The surface covered by the binder was a short strand and its neighbouring helices and loops on a host attachment protein from a Gammaproteobacteria bacterium.

Target sequence: MSGYTIFVADTRHATVFELTQPGAPPRALETLENPFTARHDRDLGADAPGSVVMRTGRDGGGAGSRRTSFQARRSHKQHAVEQFARQLAERITLAARDNHGKGLVLVAAPRFLAEVRSHLPKSAQQHIVREVPRDLAGLPAAALQHRLAEALQPMND

Starting binder, a helical miniprotein of 63 residues: MSEAERRFRRALLSPEAMRISTALEELSYALEERGDREGERRVRRMLRTIFSLREEAARAAAQ

The predicted pose of the binder on its target:
């Protein structure tokens, strides 16, 4: 009946939790890592020559823009964040279709939360009952449990 | 379910309503940092009401 699927994310990682009720320990279901922010490989995928590609941008993104100086001036970190936000939004959309009556909760810092939301279709957004505009992705499990219980505590009446 | 109730639930679960509640939550954080406990408490009470209504509407829509 009451339950939540909770996405706790920052620009590098997202963890999907199931929470059966406020105050219960959240159970991690899945972890997503941003493959685009490898710290030691930050430029490798963007500048690799040959058949490589910037996120398949030459082939898959040809509808947008070709390689331009705008891409060269934008930090690869910014691009990686946008790509992860889109990937995460796709996973949230999938969860919204199969939510089994659970409310969806998104937890991320305000800027990243807005980026993720911009990629969500309205049908998925309807299943989101709460956004928590805080970066909680680095919290230990006990602290995260406490913060989620506080955020999701129902009214007494 | 009446049409008025259906319209209410749709509005409450809209992306626009979510953005408003998210902005209010950010305001509550700013009030906390400023030390304005009364202002923070008032904003948090409003947020708890909104989230309670939203959860009820979301569960009803999923049923």
């Amino acid at each position: 009946m009451s339950g939540y699927t909770i996405f706790v994310a920052d620009t590098r990682h997202a963890t999907v939790f199931e929470l059966t009720q406020p105050g219960a320990p959240p159970r991690a279901l899945e972890t997503l890592e941003n493959p685009f922010t490898a710290r030691h490989d930050r430029d490798l995928g963007a500048d690799a020559p040959g058949s490589v590609v910037m996120r398949t941008g030459r082939d898959g993104g040809g509808a947008g823009s070709r390689r331009t100086s705008f891409q060269a001036r934008r930090s690869h970190k910014q691009h990686a964040v946008e790509q992860f936000a889109r990937q995460l939004a796709e996973r949230i959309t999938l969860a919204a279709r199969d939510n089994h009556g659970k409310g969806l909760v998104l937890v991320a810092a305000p800027r990243f939360l807005a980026e993720v939301r911009s990629h969500l279709p309205k049908s998925a957004q309807q299943h989101i009952v709460r956004e928590v505009p805080r970066d909680l992705a680095g919290l230990p499990a006990a602290a995260l449990q406490h913060r989620l219980a506080e955020a999701l505590q129902p009214m007494n009446d | 379910m009446s049409e008025a109730e259906r319209r209410f639930r749709r509005a409450l679960l809209s992306p626009e309503a979510m953005r408003i509640s998210t902005a209010l939550e950010e305001l509550s954080y700013a009030l906390e940092e400023r030390g304005d406990r009364e202002g923070e408490r008032r904003v948090r009470r409003m947020l708890r009401t909104i989230f309670s209504l939203r959860e009820e509407a979301a569960r009803a829509a999923a049923q």

All structures and binding effects here were computed, and only experiments could confirm them. Each trial mutated the best binder so far, called the template. Mutated residues belonged to the binder, and the partners they touched belonged to the target.

## Trial 1: Phe51→Asn

Phe51, in helix 3, had no known partners because the starting binder could not be placed reliably. On a quick pass, Phe51→Asn seemed to hurt predicted binding. The variant's position was also uncertain, so no contact explained the drop.

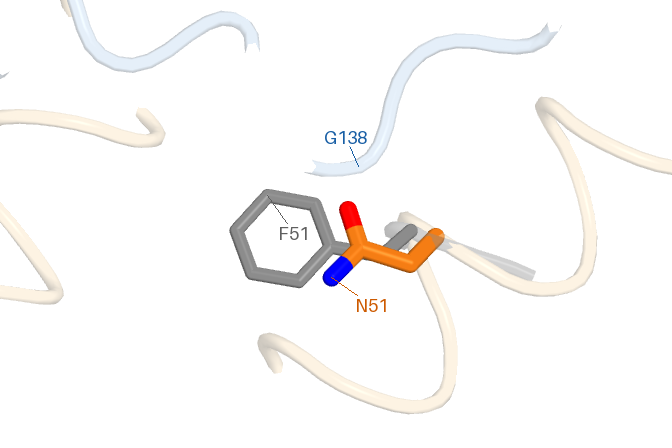
Phe51→Asn near target Gly138, with the old binder overlaid on the new pose; the old side chain is gray, the new one orange and target residues blue. The close-ups each come from a single predicted structure, whose polar contacts are dashed; the description keeps to bonds found in a majority of the models.

## Trial 2: Pro15→Glu

Pro15, in helix 2, likewise had no established partners. Incorporating Glu left predicted affinity about the same. No dependable pose emerged, and the starting binder remained the template.

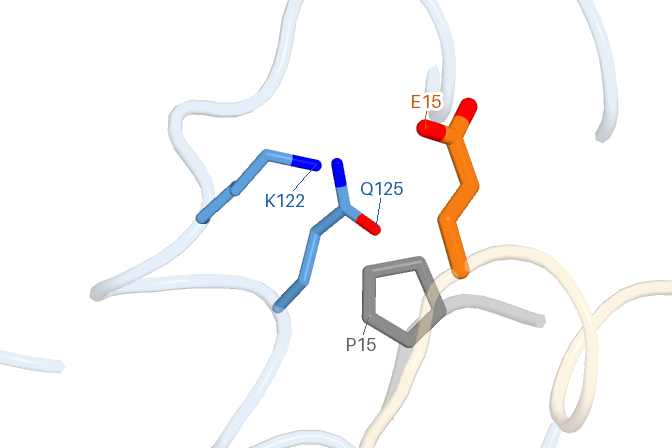
Pro15→Glu with target Lys122 and Gln125.

## Trial 3: Met18→Leu/Phe51→Tyr

Neither Met18, in helix 2, nor Phe51 had defined contacts. Compared with the template, the pair produced much tighter predicted binding and was carried forward. The binder now docked convincingly, with Leu18 against Ile128 and Glu131, and Tyr51 against Arg130. Leucine plausibly suited the hydrophobic Ile128, although the two mutations shared the credit.

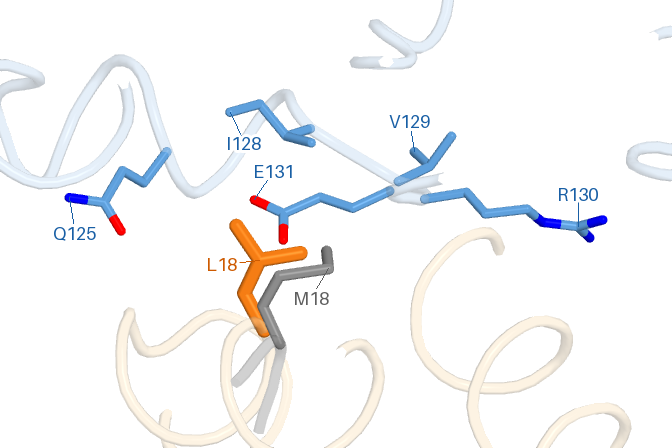
Met18→Leu with target Ile128, Val129, Arg130 and Glu131.

## Trial 4: Thr22→Ile

Thr22, in helix 2, hydrogen-bonded to Glu131 and rested on Pro133. For modelled complex formation, the consequence of Thr22→Ile was a large loss. The binder no longer docked reliably. Isoleucine lacks a hydroxyl, so the missing hydrogen bond was a likely cause.

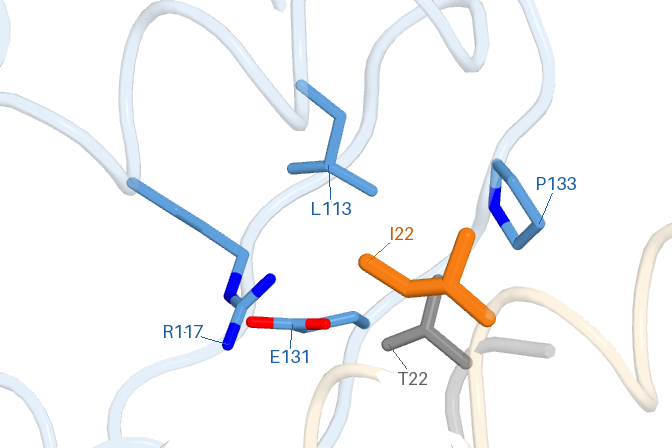
Thr22→Ile with target Leu113, Arg117, Glu131 and Pro133.

## Trial 5: Arg19→Asp/Ala58→Phe

Arg19, in helix 2, lay against the similarly charged Arg117, while Ala58, in helix 3, only grazed Gln126 and Val129. As a result of these mutations, predicted affinity was gained, and both entered the template.

Asp19 formed a salt bridge with Arg117, and Phe58 spread across target Met1, Gly101, Lys102, Gly103, His127 and Val129. The backbone of binder Pro15 gained a hydrogen bond to Arg117, Leu18 also reached Arg117, and binder Arg59 met target Met1. Turning repulsion into attraction and covering more surface could both have helped.

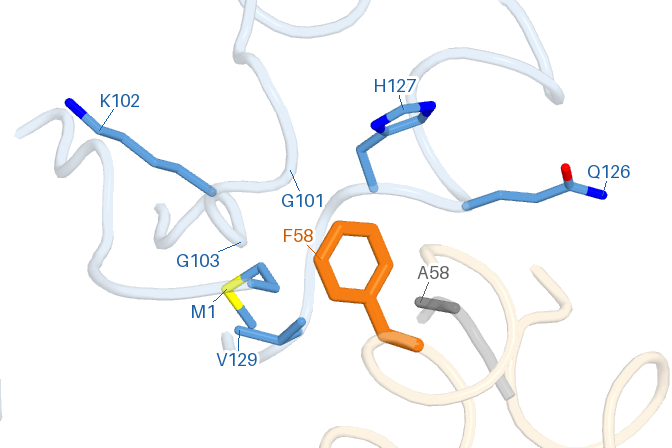
Ala58→Phe with target Met1, Gly101, Lys102, Gly103, His127 and Val129.

## Trial 6: Met1→Pro

The binder's own Met1 sat in a terminal loop without lasting target contact. Met1→Pro was a predicted improvement on the template and was kept. Proline made no lasting contact either, leaving the gain unexplained by the interface.

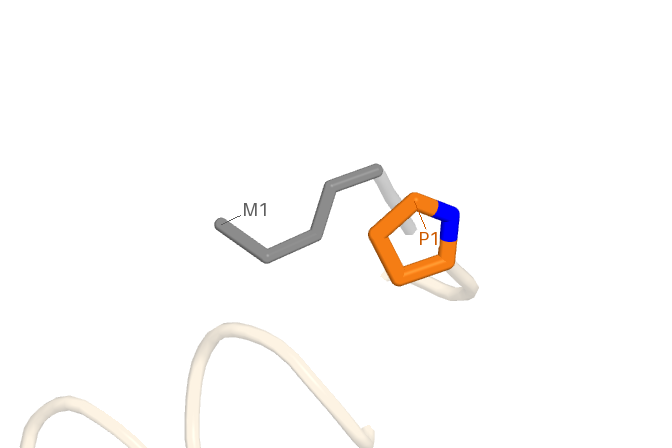
Met1→Pro, with no target residue near enough to draw.

## Trial 7: Leu18→His/Glu26→Lys

Leu18 nestled among Arg117, Ile128 and Glu131, and Glu26, further along helix 2, touched Pro110 and Pro133. At first look, the pair seemed to hurt predicted binding badly. The binder shifted to another pose, with His18 against Asp135 and Lys26 lacking a stable partner. Either the polar ring or the charge reversal might have displaced it.

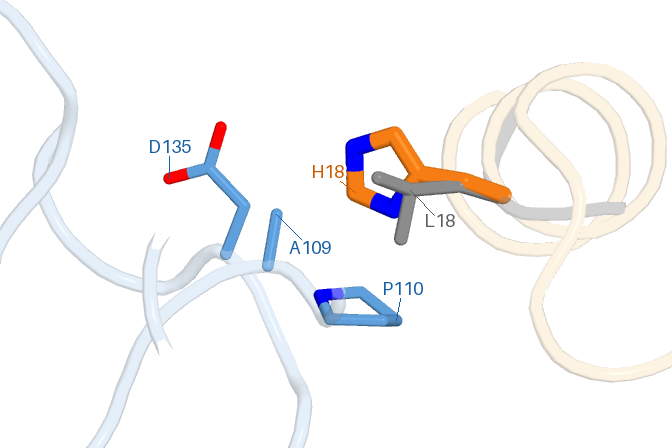
Leu18→His with target Ala109, Pro110 and Asp135, the old binder overlaid on the new pose.

## Trial 8: Pro15→Glu/Arg48→Ile

Pro15 touched Lys122 and Gln125 besides its backbone bond to Arg117, and Arg48, in helix 3, leaned on Met155. Incorporating both mutations sharply reduced predicted affinity, and no trustworthy pose remained. Glu15 had been neutral in trial 2, but that template had no settled interface to lose, so neither mutation could be cleared.

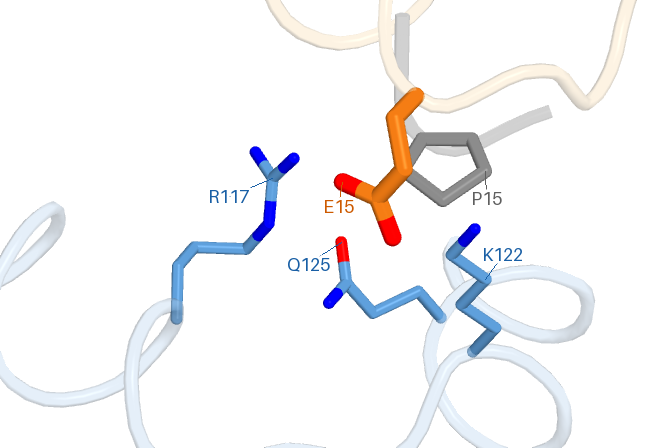
Pro15→Glu with target Arg117, Lys122 and Gln125, the variant overlaid on the earlier pose.

## Trial 9: Glu56→Arg

Glu56, in helix 3, had no persistent target partner. Relative to the template, Glu56→Arg produced looser predicted binding. Arg56 found no partner either, and neighbouring binder Glu55 lost its packing on Val129, suggesting an indirect effect of the charge reversal.

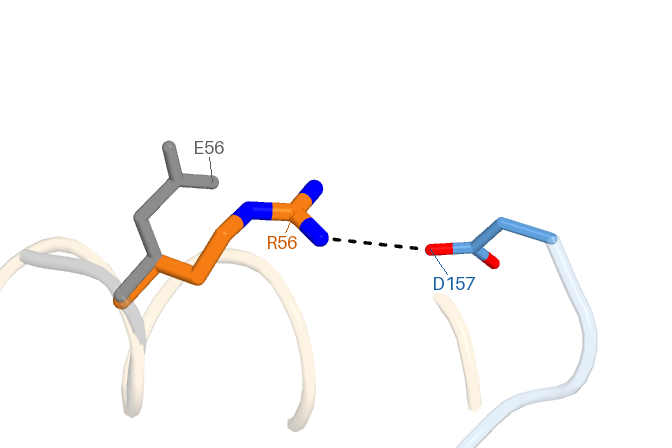
Glu56→Arg with target Asp157.

## Trial 10: Arg44→Trp/Arg48→Phe

Arg44, in helix 3, made no regular target contact, whereas Arg48 touched Met155. The modelled consequence of the two aromatic substitutions was a large loss of binding. The binder's placement became uncertain. Rigid rings may have fitted poorly where flexible, charged side chains had been.

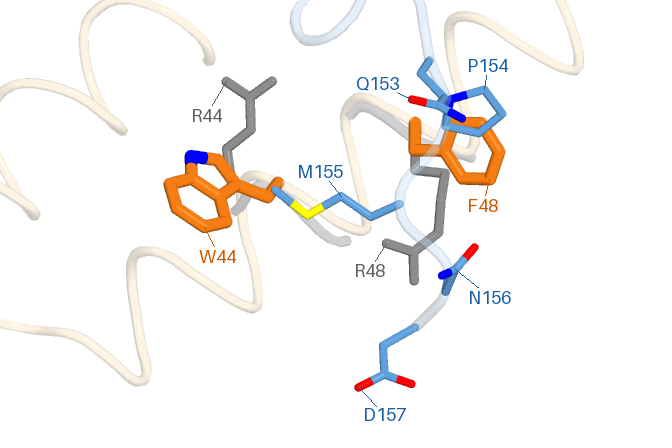
Arg44→Trp/Arg48→Phe with target Gln153 through Asp157, the variant overlaid on the earlier pose.

## Trial 11: Leu18→Asn/Tyr29→Phe

Leu18 touched Arg117, Ile128 and Glu131, while Tyr29, in helix 2, lay on Pro133 and Arg134. With these mutations, much predicted affinity was lost. Asn18 kept Ile128 and Glu131 but no longer reached Arg117, and Phe29 kept both partners. This pointed toward polar asparagine as a poor substitute for leucine, without excluding a role for the tyrosine hydroxyl.

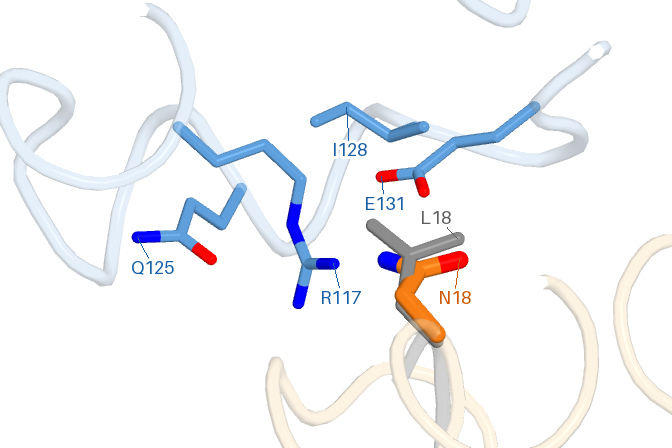
Leu18→Asn with target Arg117, Gln125, Ile128 and Glu131.

## Trial 12: Leu18→Ile/Tyr51→Arg

Leu18 occupied its site beside Ile128, and Tyr51 lay against Arg130. The pair was a steep predicted regression from the template, with no credible pose. Isoleucine branches closer to the backbone and may have fitted poorly, while Arg51 would have brought positive charge near Arg130.

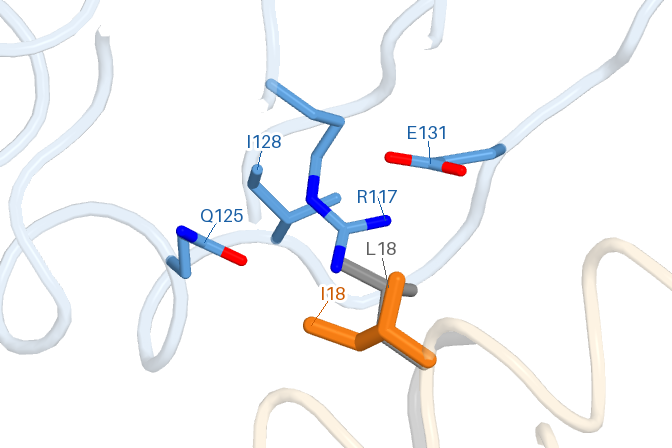
Leu18→Ile with target Arg117, Gln125, Ile128 and Glu131, the variant overlaid on the earlier pose.

## Trial 13: Thr22→Ile/Arg48→Asp

Thr22 hydrogen-bonded to Glu131 and touched Pro133, and Arg48 rested on Met155. On a quick pass, the pair seemed to hurt predicted binding.

Ile22 touched both partners without the hydrogen bond, Asp48 merely brushed Arg130, and binder Glu26 lost Pro110 and Pro133. Binder Tyr51 gained a hydrogen bond to the Glu131 backbone, while binder Arg59 touched Ser2 and bonded to the Gly3 backbone. These additions apparently fell short of compensating, consistent with the value of the Thr22 hydroxyl inferred in trial 4.

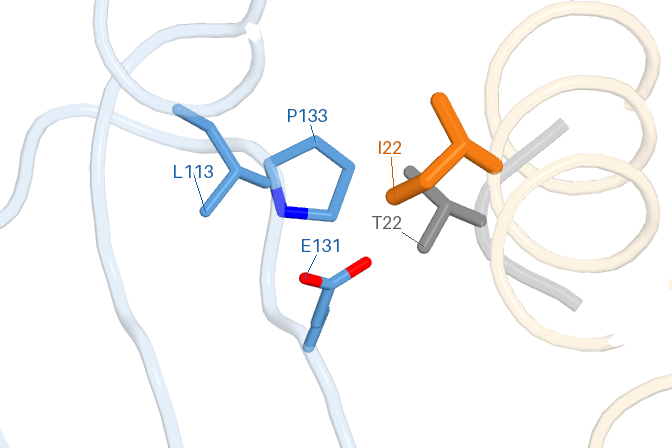
Thr22→Ile with target Leu113, Glu131 and Pro133.

## Trial 14: Tyr51→Phe/Glu55→Gln

Tyr51 lay on Arg130, while Glu55 hydrogen-bonded to Tyr4 and packed against Tyr4 and Val129. Incorporating both mutations greatly reduced predicted affinity and left the pose unresolved. Removing a hydroxyl and a negative charge near Arg130 may have cost favorable polar interactions.

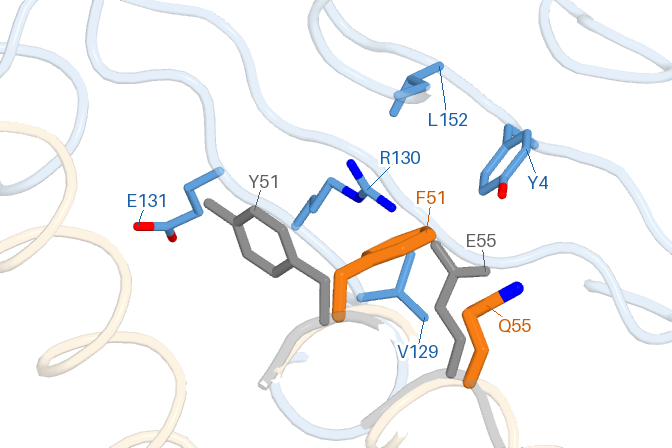
Tyr51→Phe/Glu55→Gln with target Tyr4, Val129, Arg130 and Glu131, the variant overlaid on the earlier pose.

## Trial 15: Ile20→Arg/Glu25→Ala

In helix 2, Ile20 had no consistent target contact and Glu25 touched Pro133. Compared with the template, the pair produced tighter predicted binding and was carried forward. Arg20 also stayed off the target, and Ala25 kept Pro133, so the contacts offered no explanation. Alanine's preference for helices or a more polar surface at position 20 might have contributed.

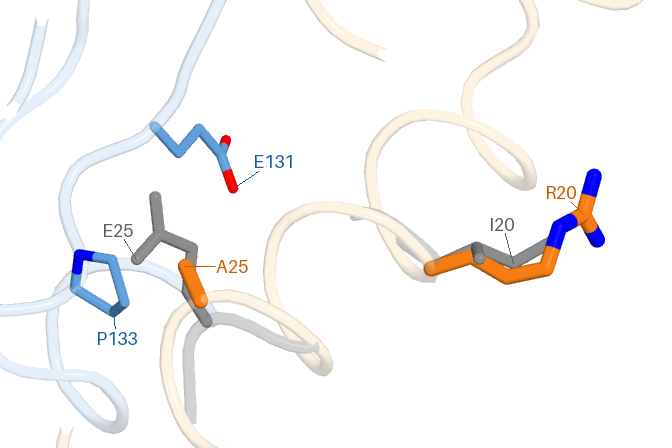
Ile20→Arg/Glu25→Ala with target Glu131 and Pro133.

## Trial 16: Pro15→Lys/Tyr51→Phe

Pro15 bonded through its backbone to Arg117 and touched Lys122 and Gln125, while Tyr51 rested on Arg130. The consequence for modelled binding was a loss. Lys15 retained only Gln125, whereas Phe51 still lay on Arg130. Lysine probably suited its positively charged neighbours poorly, though the missing tyrosine hydroxyl could also have mattered.

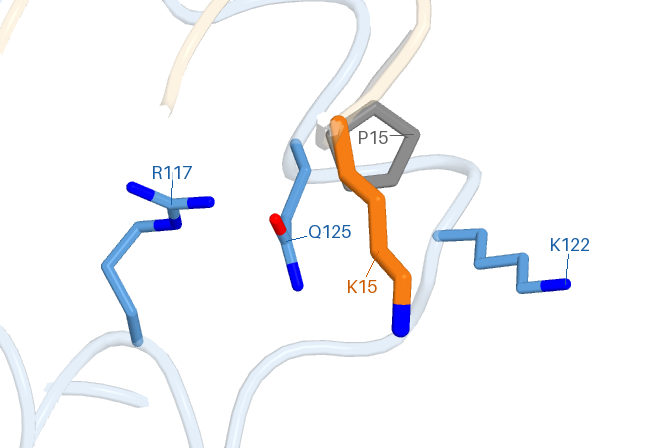
Pro15→Lys with target Arg117, Lys122 and Gln125.

## Trial 17: Leu18→Phe/Tyr29→Leu

Leu18 sat among Arg117, Ile128 and Glu131, and Tyr29 covered Pro133 and Arg134. As a result of the two mutations, predicted affinity fell steeply, and the binder could not be placed with confidence. Phenylalanine may have crowded its site, or leucine may have covered Pro133 less well than a ring.

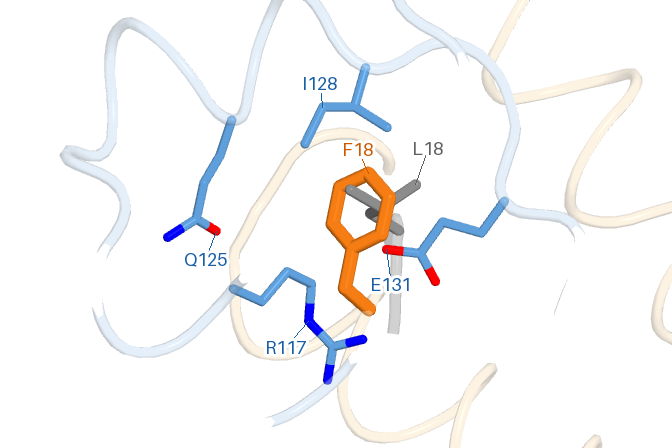
Leu18→Phe with target Arg117, Gln125, Ile128 and Glu131.

## What the predictions favored

The best design came from trial 15 and carried Met1→Pro/Met18→Leu/Arg19→Asp/Ile20→Arg/Glu25→Ala/Phe51→Tyr/Ala58→Phe. It had a confidently modelled interface and far better predicted binding than the start.

Final binder: PSEAERRFRRALLSPEALDRSTALAELSYALEERGDREGERRVRRMLRTIYSLREEAFRAAAQ

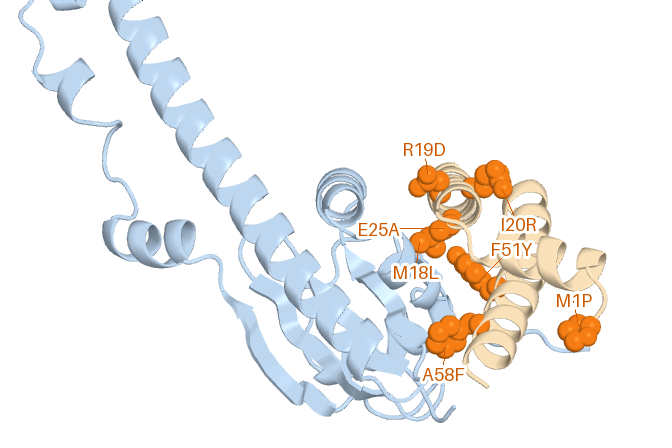
The final complex, with the target pale blue, the binder pale orange and side chains that differ from the start as orange spheres.

On binder helix 2, the predictions favored proline at 15, leucine at 18 against target Ile128, an acid at 19 facing target Arg117, and threonine at 22 bonding to target Glu131. Binder Ala25, Glu26 and Tyr29 covered target Pro133.

On helix 3, they favored tyrosine at 51 against target Arg130 and a large ring at 58 beside target His127 and Val129. Binder Glu55 bonded to target Tyr4 and formed a salt bridge with Arg130 in the final model. Binder Arg54, never mutated, hydrogen-bonded to the backbone of target Gln125 and Ile128.

The clearest mutations to avoid, each tested alone, were Thr22→Ile, Glu56→Arg and, in the starting binder, Phe51→Asn. Paired mutations also argued, less directly, against replacing binder Leu18, Tyr29 or Arg48, and against placing positive charge opposite target Arg117 or Arg130.